Side-chain changes in a minibinder against a MarR family regulator

The target was a MarR family winged helix-turn-helix transcriptional regulator from Phyllobacteriaceae. The site was a largely hydrophobic helical surface, along with loops around target M25 and G52.

Target sequence: MENQLGQLSKAIAFLAEFRKLDSEMQMQTALIFLLIAKDEGCSVRDLEQLTGLTSASCSRNVAALSDVGRKGNPGHNLVAVKVDADDRRQRNLFLTTKGRAVLASALEGFRNAD

Starting binder, 66 residues: MEFMEFFKKFNQAKNRGDEDEIIRLAEEYLGPETVAAILASVPPGDKPKRYNLLLWAALFKFLKSQ

In silico complex, binder last:
């Protein structure tokens, strides 16, 4: 009983962090953010292989997470896109300072059981 | 079934409009009781919200297992 209430509070807090950015945040956008956080320096191609999403879908999600945004919507500025120094066709993905803060807040609920 | 395999199959079924497969995959990953609770919380006409909530539940389950 008490464990279920604590788990629900963690789930609500985790979801609430992403909903502050976009009240209708799609899970795949949050997933892409988390995958980049896990392996900073990864490419959009890496995300396509990991998720099975199309190139267009990955690009839309990365744009939404970056400072570029999408038509009609500003980006969240959680991810920085950097052109690879050796291969200008490759885009490497990193967290911004805001991205690190959002990640820390989202994961805070998972650490409160100590 | 692993979370990324679930995610890929779920999205493939969603893209082709295969609702029976969407529900089957969700029940396999989350269990039928969790799926029933999520679907009961969202009107049946709002399929995008239903599917998004199923995906969020799956992500939360995966992250807890890490």
């Amino acid at each position: 009983m008490e464990n279920q209430l604590g788990q629900l509070s963690k789930a609500i807090a985790f979801l609430a962090e992403f909903r502050k950015l976009d009240s209708e945040m799609q899970m795949q956008t949050a997933l892409i953010f988390l995958l980049i956080a896990k392996d900073e320096g990864c490419s959009v191609r890496d995300l396509e292989q990991l998720t099975g999403l199309t190139s267009a879908s990955c690009s839309r999600n990365v744009a939404a997470l970056s400072d570029v945004g999408r038509k009609g919507n500003p980006g969240h500025n959680l991810v920085a896109v950097k052109v690879d120094a050796d291969d200008r066709r490759q885009r490497n993905l990193f967290l911004t300072t805001k991205g690190r803060a959002v990640l820390a807040s989202a994961l805070e609920g998972f650490r409160n059981a100590d | 079934m692993e979370f990324m395999e679930f995610f890929k199959k779920f999205n493939q079924a969603k893209n082709r409009g295969d609702e029976d497969e969407i529900i089957r995959l969700a029940e396999e990953y989350l269990g039928p009781e969790t799926v029933a609770a999520i679907l009961a919380s969202v009107p049946p006409g709002d399929k995008p919200k239903r599917y998004n909530l199923l995906l969020w539940a799956a992500l939360f389950k995966f992250l807890k297992s890490q």

All structures and effects here came from computation, not experiment. Each variant was built on and compared with the best design so far, called the reference. The starting binder met the target through its helices 1 and 4.

The F7H, N11T, W56I variant was predicted to bind far worse than the reference, and it had no reliable pose. Binder F7 had packed against target M27, Q28, L31, T51 and L53, while N11 only grazed the surface. Binder W56 had lain among target F14, L15, F18, M27 and A30 and hydrogen-bonded to the M25 backbone. Isoleucine has neither tryptophan's broad ring nor its NH, which may have contributed.

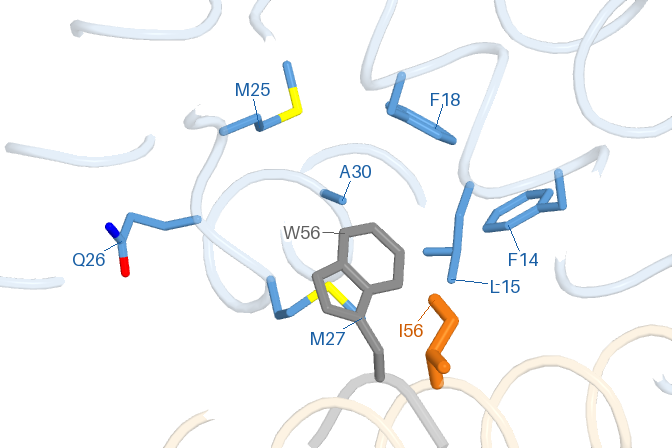
W56I beside target F14, L15, F18 and M27, with the old side chain gray, the new one orange and target residues blue. Here and below, any dashes link polar atoms that lie close in one sampled model; the text follows the consensus of the predictions, so the two can differ.

The model estimated that F7A, N52H and W56D greatly diminished binding, again leaving no trustworthy pose. Binder N52, on helix 4, had hydrogen-bonded to the backbone of target M25 and M27. Alanine removed the ring at 7 and aspartate put a charge where hydrophobic packing had been, so several explanations were plausible.

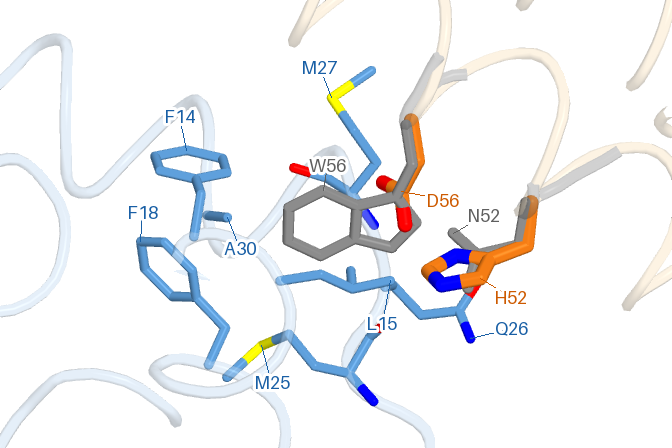
W56D and N52H laid onto the reference pose, near target F14, M25, Q26 and M27.

The predicted outcome of N52H, L55M and W56L was a large loss, with no dependable placement. Binder L55 had rested on target M27. Positions 55 and 56 both stayed hydrophobic, so hydrophobicity alone was apparently not enough, though the histidine could also have been responsible.

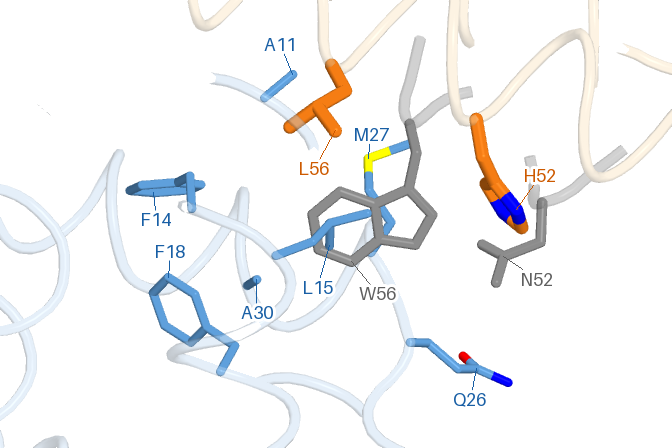
W56L and N52H with target F14, L15, Q26 and M27.

Modeling suggested that with W56N and F60N the binder lost much of its affinity, and its pose became uncertain. Binder F60 had packed against target K10, A11 and F110. Two small amides probably could not cover the surface that the aromatic rings had buried.

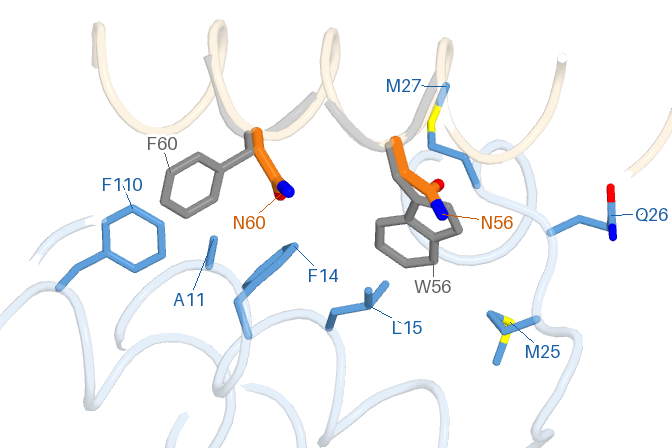
W56N and F60N overlaid on the reference pose, beside target A11, F14, M27 and F110.

The N11P, L55I variant fell far short of the reference in predicted binding and had no credible pose. Binder N11 had only brushed target Q28 and L53, but proline could have disrupted helix 1. Isoleucine, which branches close to the backbone, might also have fitted poorly against target M27.

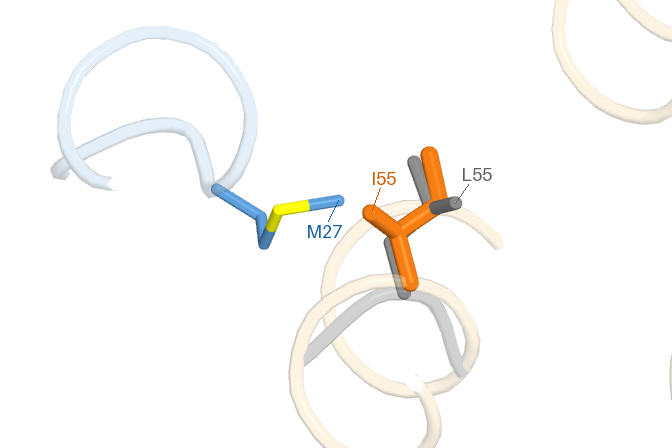
L55I placed on the reference pose, next to target M27.

By the model's estimate, F7S, W56M and F60V sharply weakened binding, and no convincing complex emerged. Aromatic rings were removed from both contacting helices at once, which likely cost too much packing around target F14, M27 and L31.

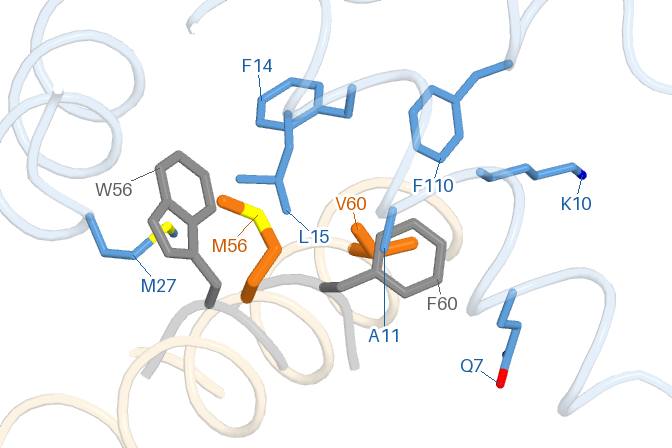
W56M and F60V with target A11, F14, L15, M27 and F110.

For K8N and L59Q, the computed result was a large loss, with the pose unresolved. Binder K8 had lain along target T51 and G52 and hydrogen-bonded to the Q49 backbone, which the shorter asparagine might not reach. Binder L59 had packed against target F14, M27 and L34, an unpromising setting for a polar amide.

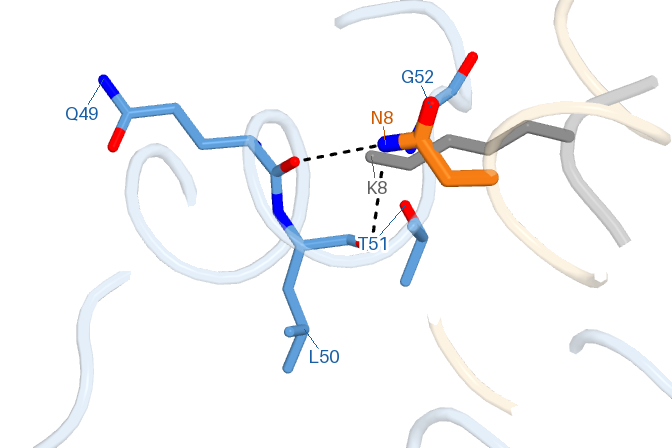
K8N near target Q49, T51 and G52.

With N52D and F60L, modeling suggested that the binder retained about the same affinity, so the reference stayed. Binder D52 kept the contact with target Q26 and the hydrogen bond to the M27 backbone, but lost the bond to M25. Binder L60 kept target A11 while giving up K10 and F110. Elsewhere, binder W56 lost target F14, and binder M4 and N11 picked up target L35 and G52, respectively. The ring at 60 therefore seemed dispensable.

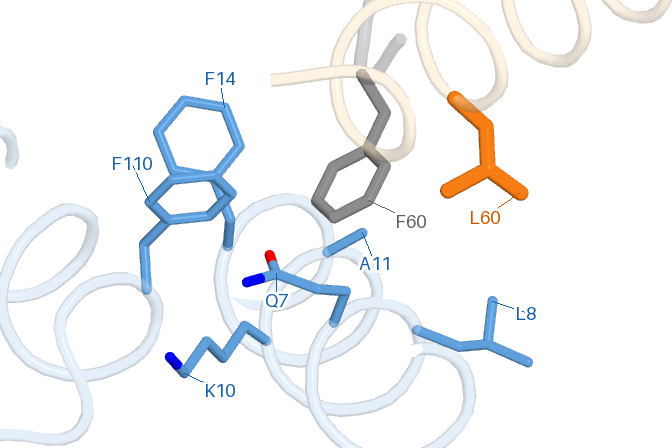
F60L with target K10, A11 and F110.

The L55E, K64M variant outperformed the reference in predicted binding and replaced it. Binder E55 still packed against target M27, so that position tolerated a charge. At the end of helix 4, methionine gave up lysine's hydrogen bond to target Q7 but packed against Q7, K10 and F110. That wider nonpolar contact was a plausible source of the gain, although it was not tested alone.

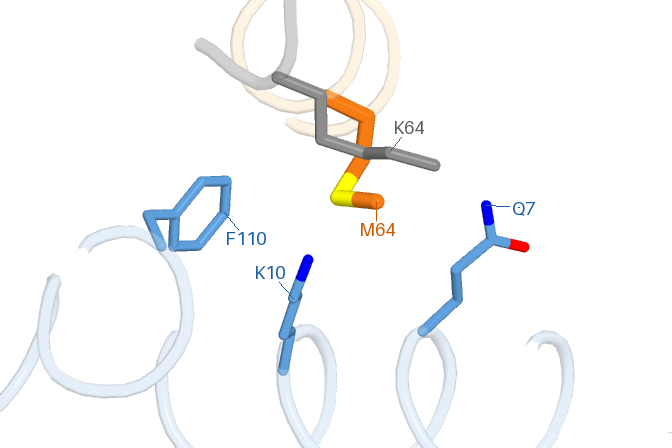
K64M against target Q7, K10 and F110.

The model estimated that E55L, L59F and F60Q boosted binding, and this became the reference, with leucine restored against target M27. Binder F59 kept target F14, M27 and L34 and added L15, perhaps filling that hydrophobic patch better. Binder Q60 only skimmed target L8, A11 and L15. On helix 1, binder F3 gained target M27, and binder K8 and N11 formed hydrogen bonds to the backbone of target Q49 and T51, respectively. Some contacts disappeared, including binder F7's with target L53 and binder N52's bond to target M25. With changes this widespread, no single substitution could take the credit.

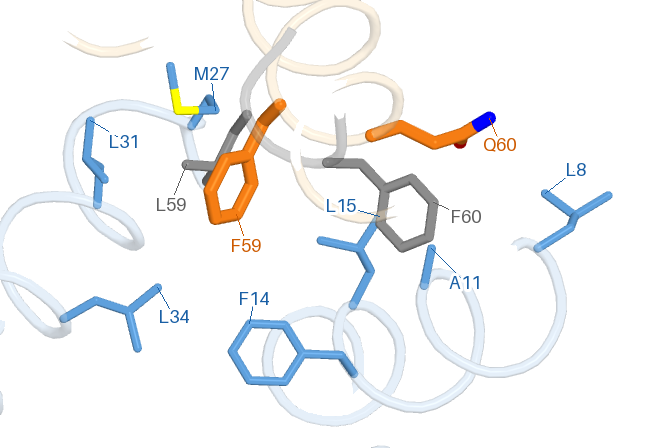
L59F and F60Q among target A11, F14, L15, M27 and L34.

The modeled effect of N15S and L55I was a large loss, leaving no reliable pose. Binder N15, on helix 1, had hydrogen-bonded to the backbone of target G52, and serine may have been too short to do so. L55I had also appeared in an earlier failure, making it an equally reasonable suspect.

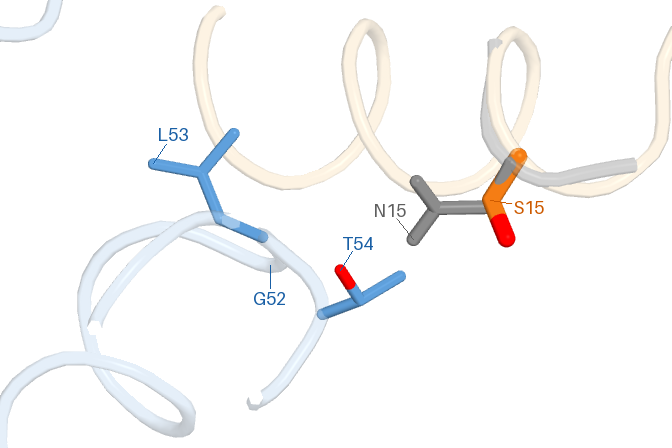
N15S beside target G52, L53 and T54.

Modeling indicated that the binder gained affinity with K14D and L30I, and both were carried into a new reference. Binder K14, on helix 1, had only grazed target Q28, and D14 made no consistent target contact. Neither did binder position 30, on helix 2, before or after. The contacts did not explain this gain.

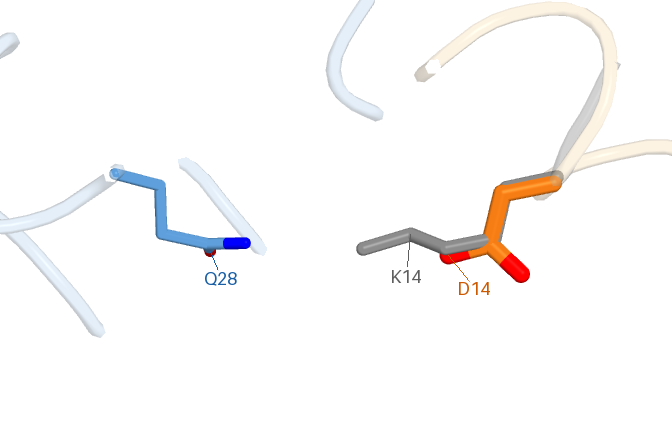
K14D near target Q28.

The Q60E, M64L variant underperformed the reference in predicted binding. Binder Q60 had by now been packing against target L15, whereas E60 merely brushed L8. Binder L64 packed against target Q7, L8 and A11 but lacked M64's backbone hydrogen bond to Q7, a bond that binder Q66 now made. Binder F59 also lost target L34. A charge beside this nonpolar surface may have unsettled helix 4.

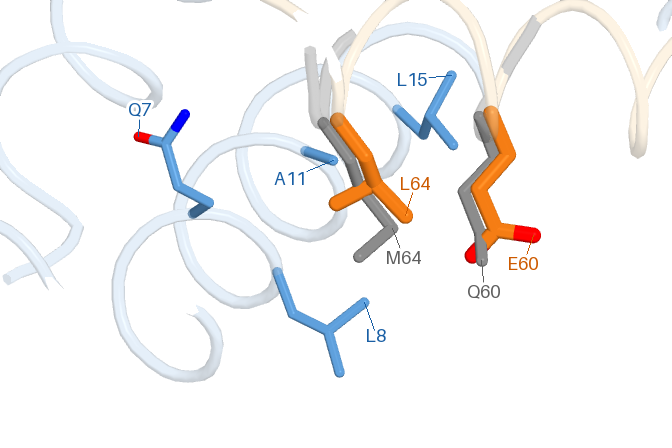
M64L and Q60E with target Q7, L8, A11 and L15.

The model estimated that N11D, N52S and M64R severely diminished binding, with no dependable pose. Binder N11 and N52 had hydrogen-bonded to the backbone of target T51 and M27, respectively, and binder M64 had packed against target L8. Aspartate cannot donate a hydrogen bond as asparagine does, serine has less reach, and arginine brought charge near a leucine. Any of these could have mattered.

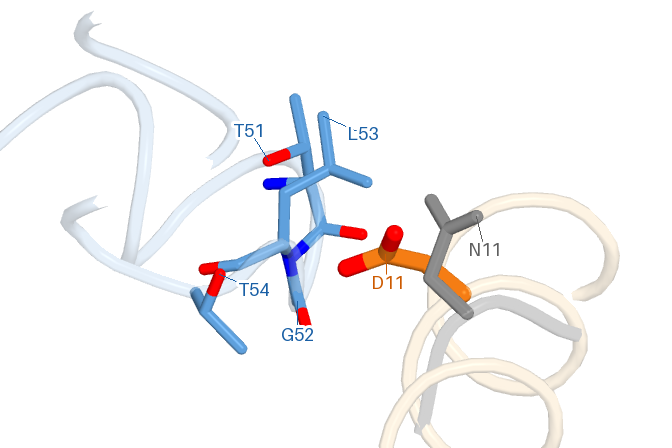
N11D superimposed on the reference pose, by target T51, G52 and L53.

The predicted outcome of N15H and M64F was a large loss. Binder H15 touched target T54 instead of hydrogen-bonding to the G52 backbone. Binder F64 packed against target Q7, L8 and A11 but lost the backbone bond to Q7. Binder M4 gained target L31, while binder N11 lost target G52 and binder L63 lost target A11. The added bulk apparently did not make up for the missing hydrogen bonds.

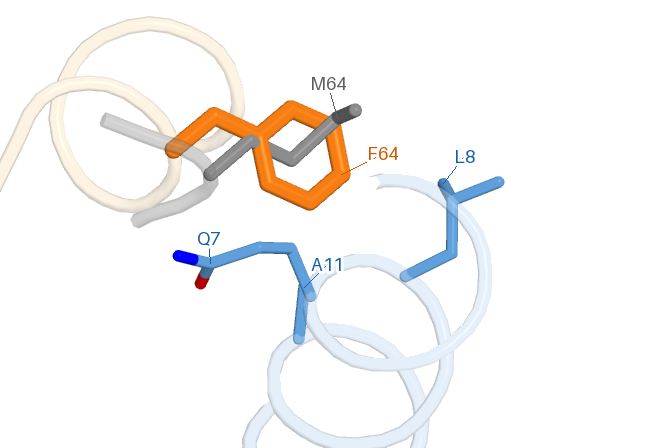
M64F against target Q7, L8 and A11.

Modeling suggested that with M4F, K8E and L55I the binder lost much of its affinity and could not be placed reliably. Binder M4 had packed against target L35, where a rigid ring might not fit. K8E reversed the charge and removed the donor that presumably bonded to the target Q49 backbone. L55I again clouded the interpretation.

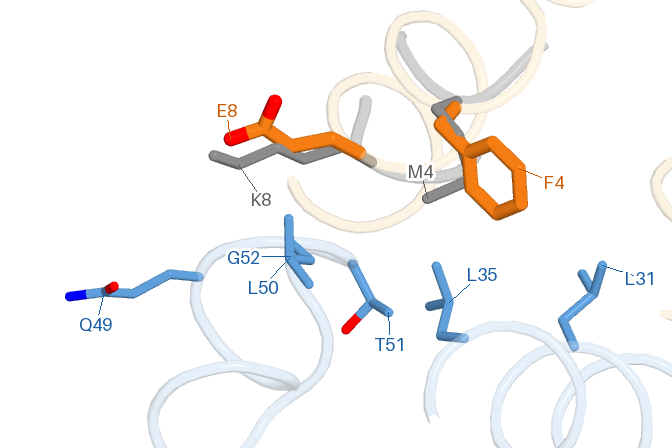
K8E and M4F near target L31, L35, Q49 and T51.

The best design overall was the one reached with K14D and L30I, which also carried L59F, F60Q and K64M. It was predicted to bind far better than the start, with a confidently modeled interface.

Final binder: MEFMEFFKKFNQADNRGDEDEIIRLAEEYIGPETVAAILASVPPGDKPKRYNLLLWAAFQKFLMSQ

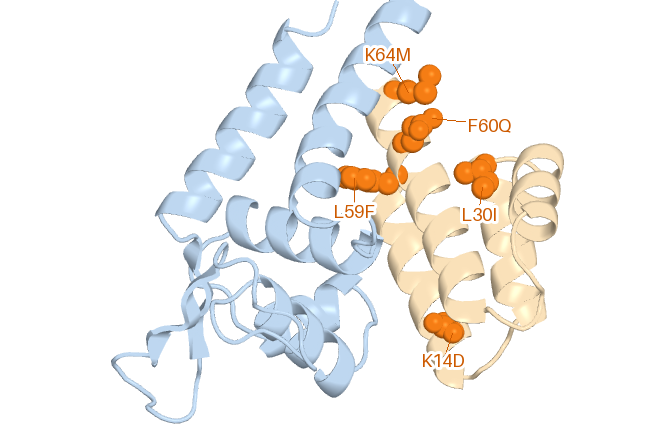
The final complex, with the target pale blue, the binder pale orange and side chains that differ from the start as orange spheres.

The predictions favored a hydrophobic core of binder F3, F7, L55, W56, F59 and L63 against target F14, L15, M27, L31 and L34. Around it, they favored hydrogen bonds from binder K8, N11 and N15 to the backbone of target Q49, T51 and G52, and an asparagine, or possibly aspartate, at binder 52 beside the target M27 backbone. Neutral glutamine suited binder position 60, and flexible methionine suited 64. The changes to avoid were replacing F7 or W56, isoleucine at 55, a polar residue at 59, and disturbing the helix 1 hydrogen bonds. Every variant with one of these fared far worse in the model, though always alongside other substitutions.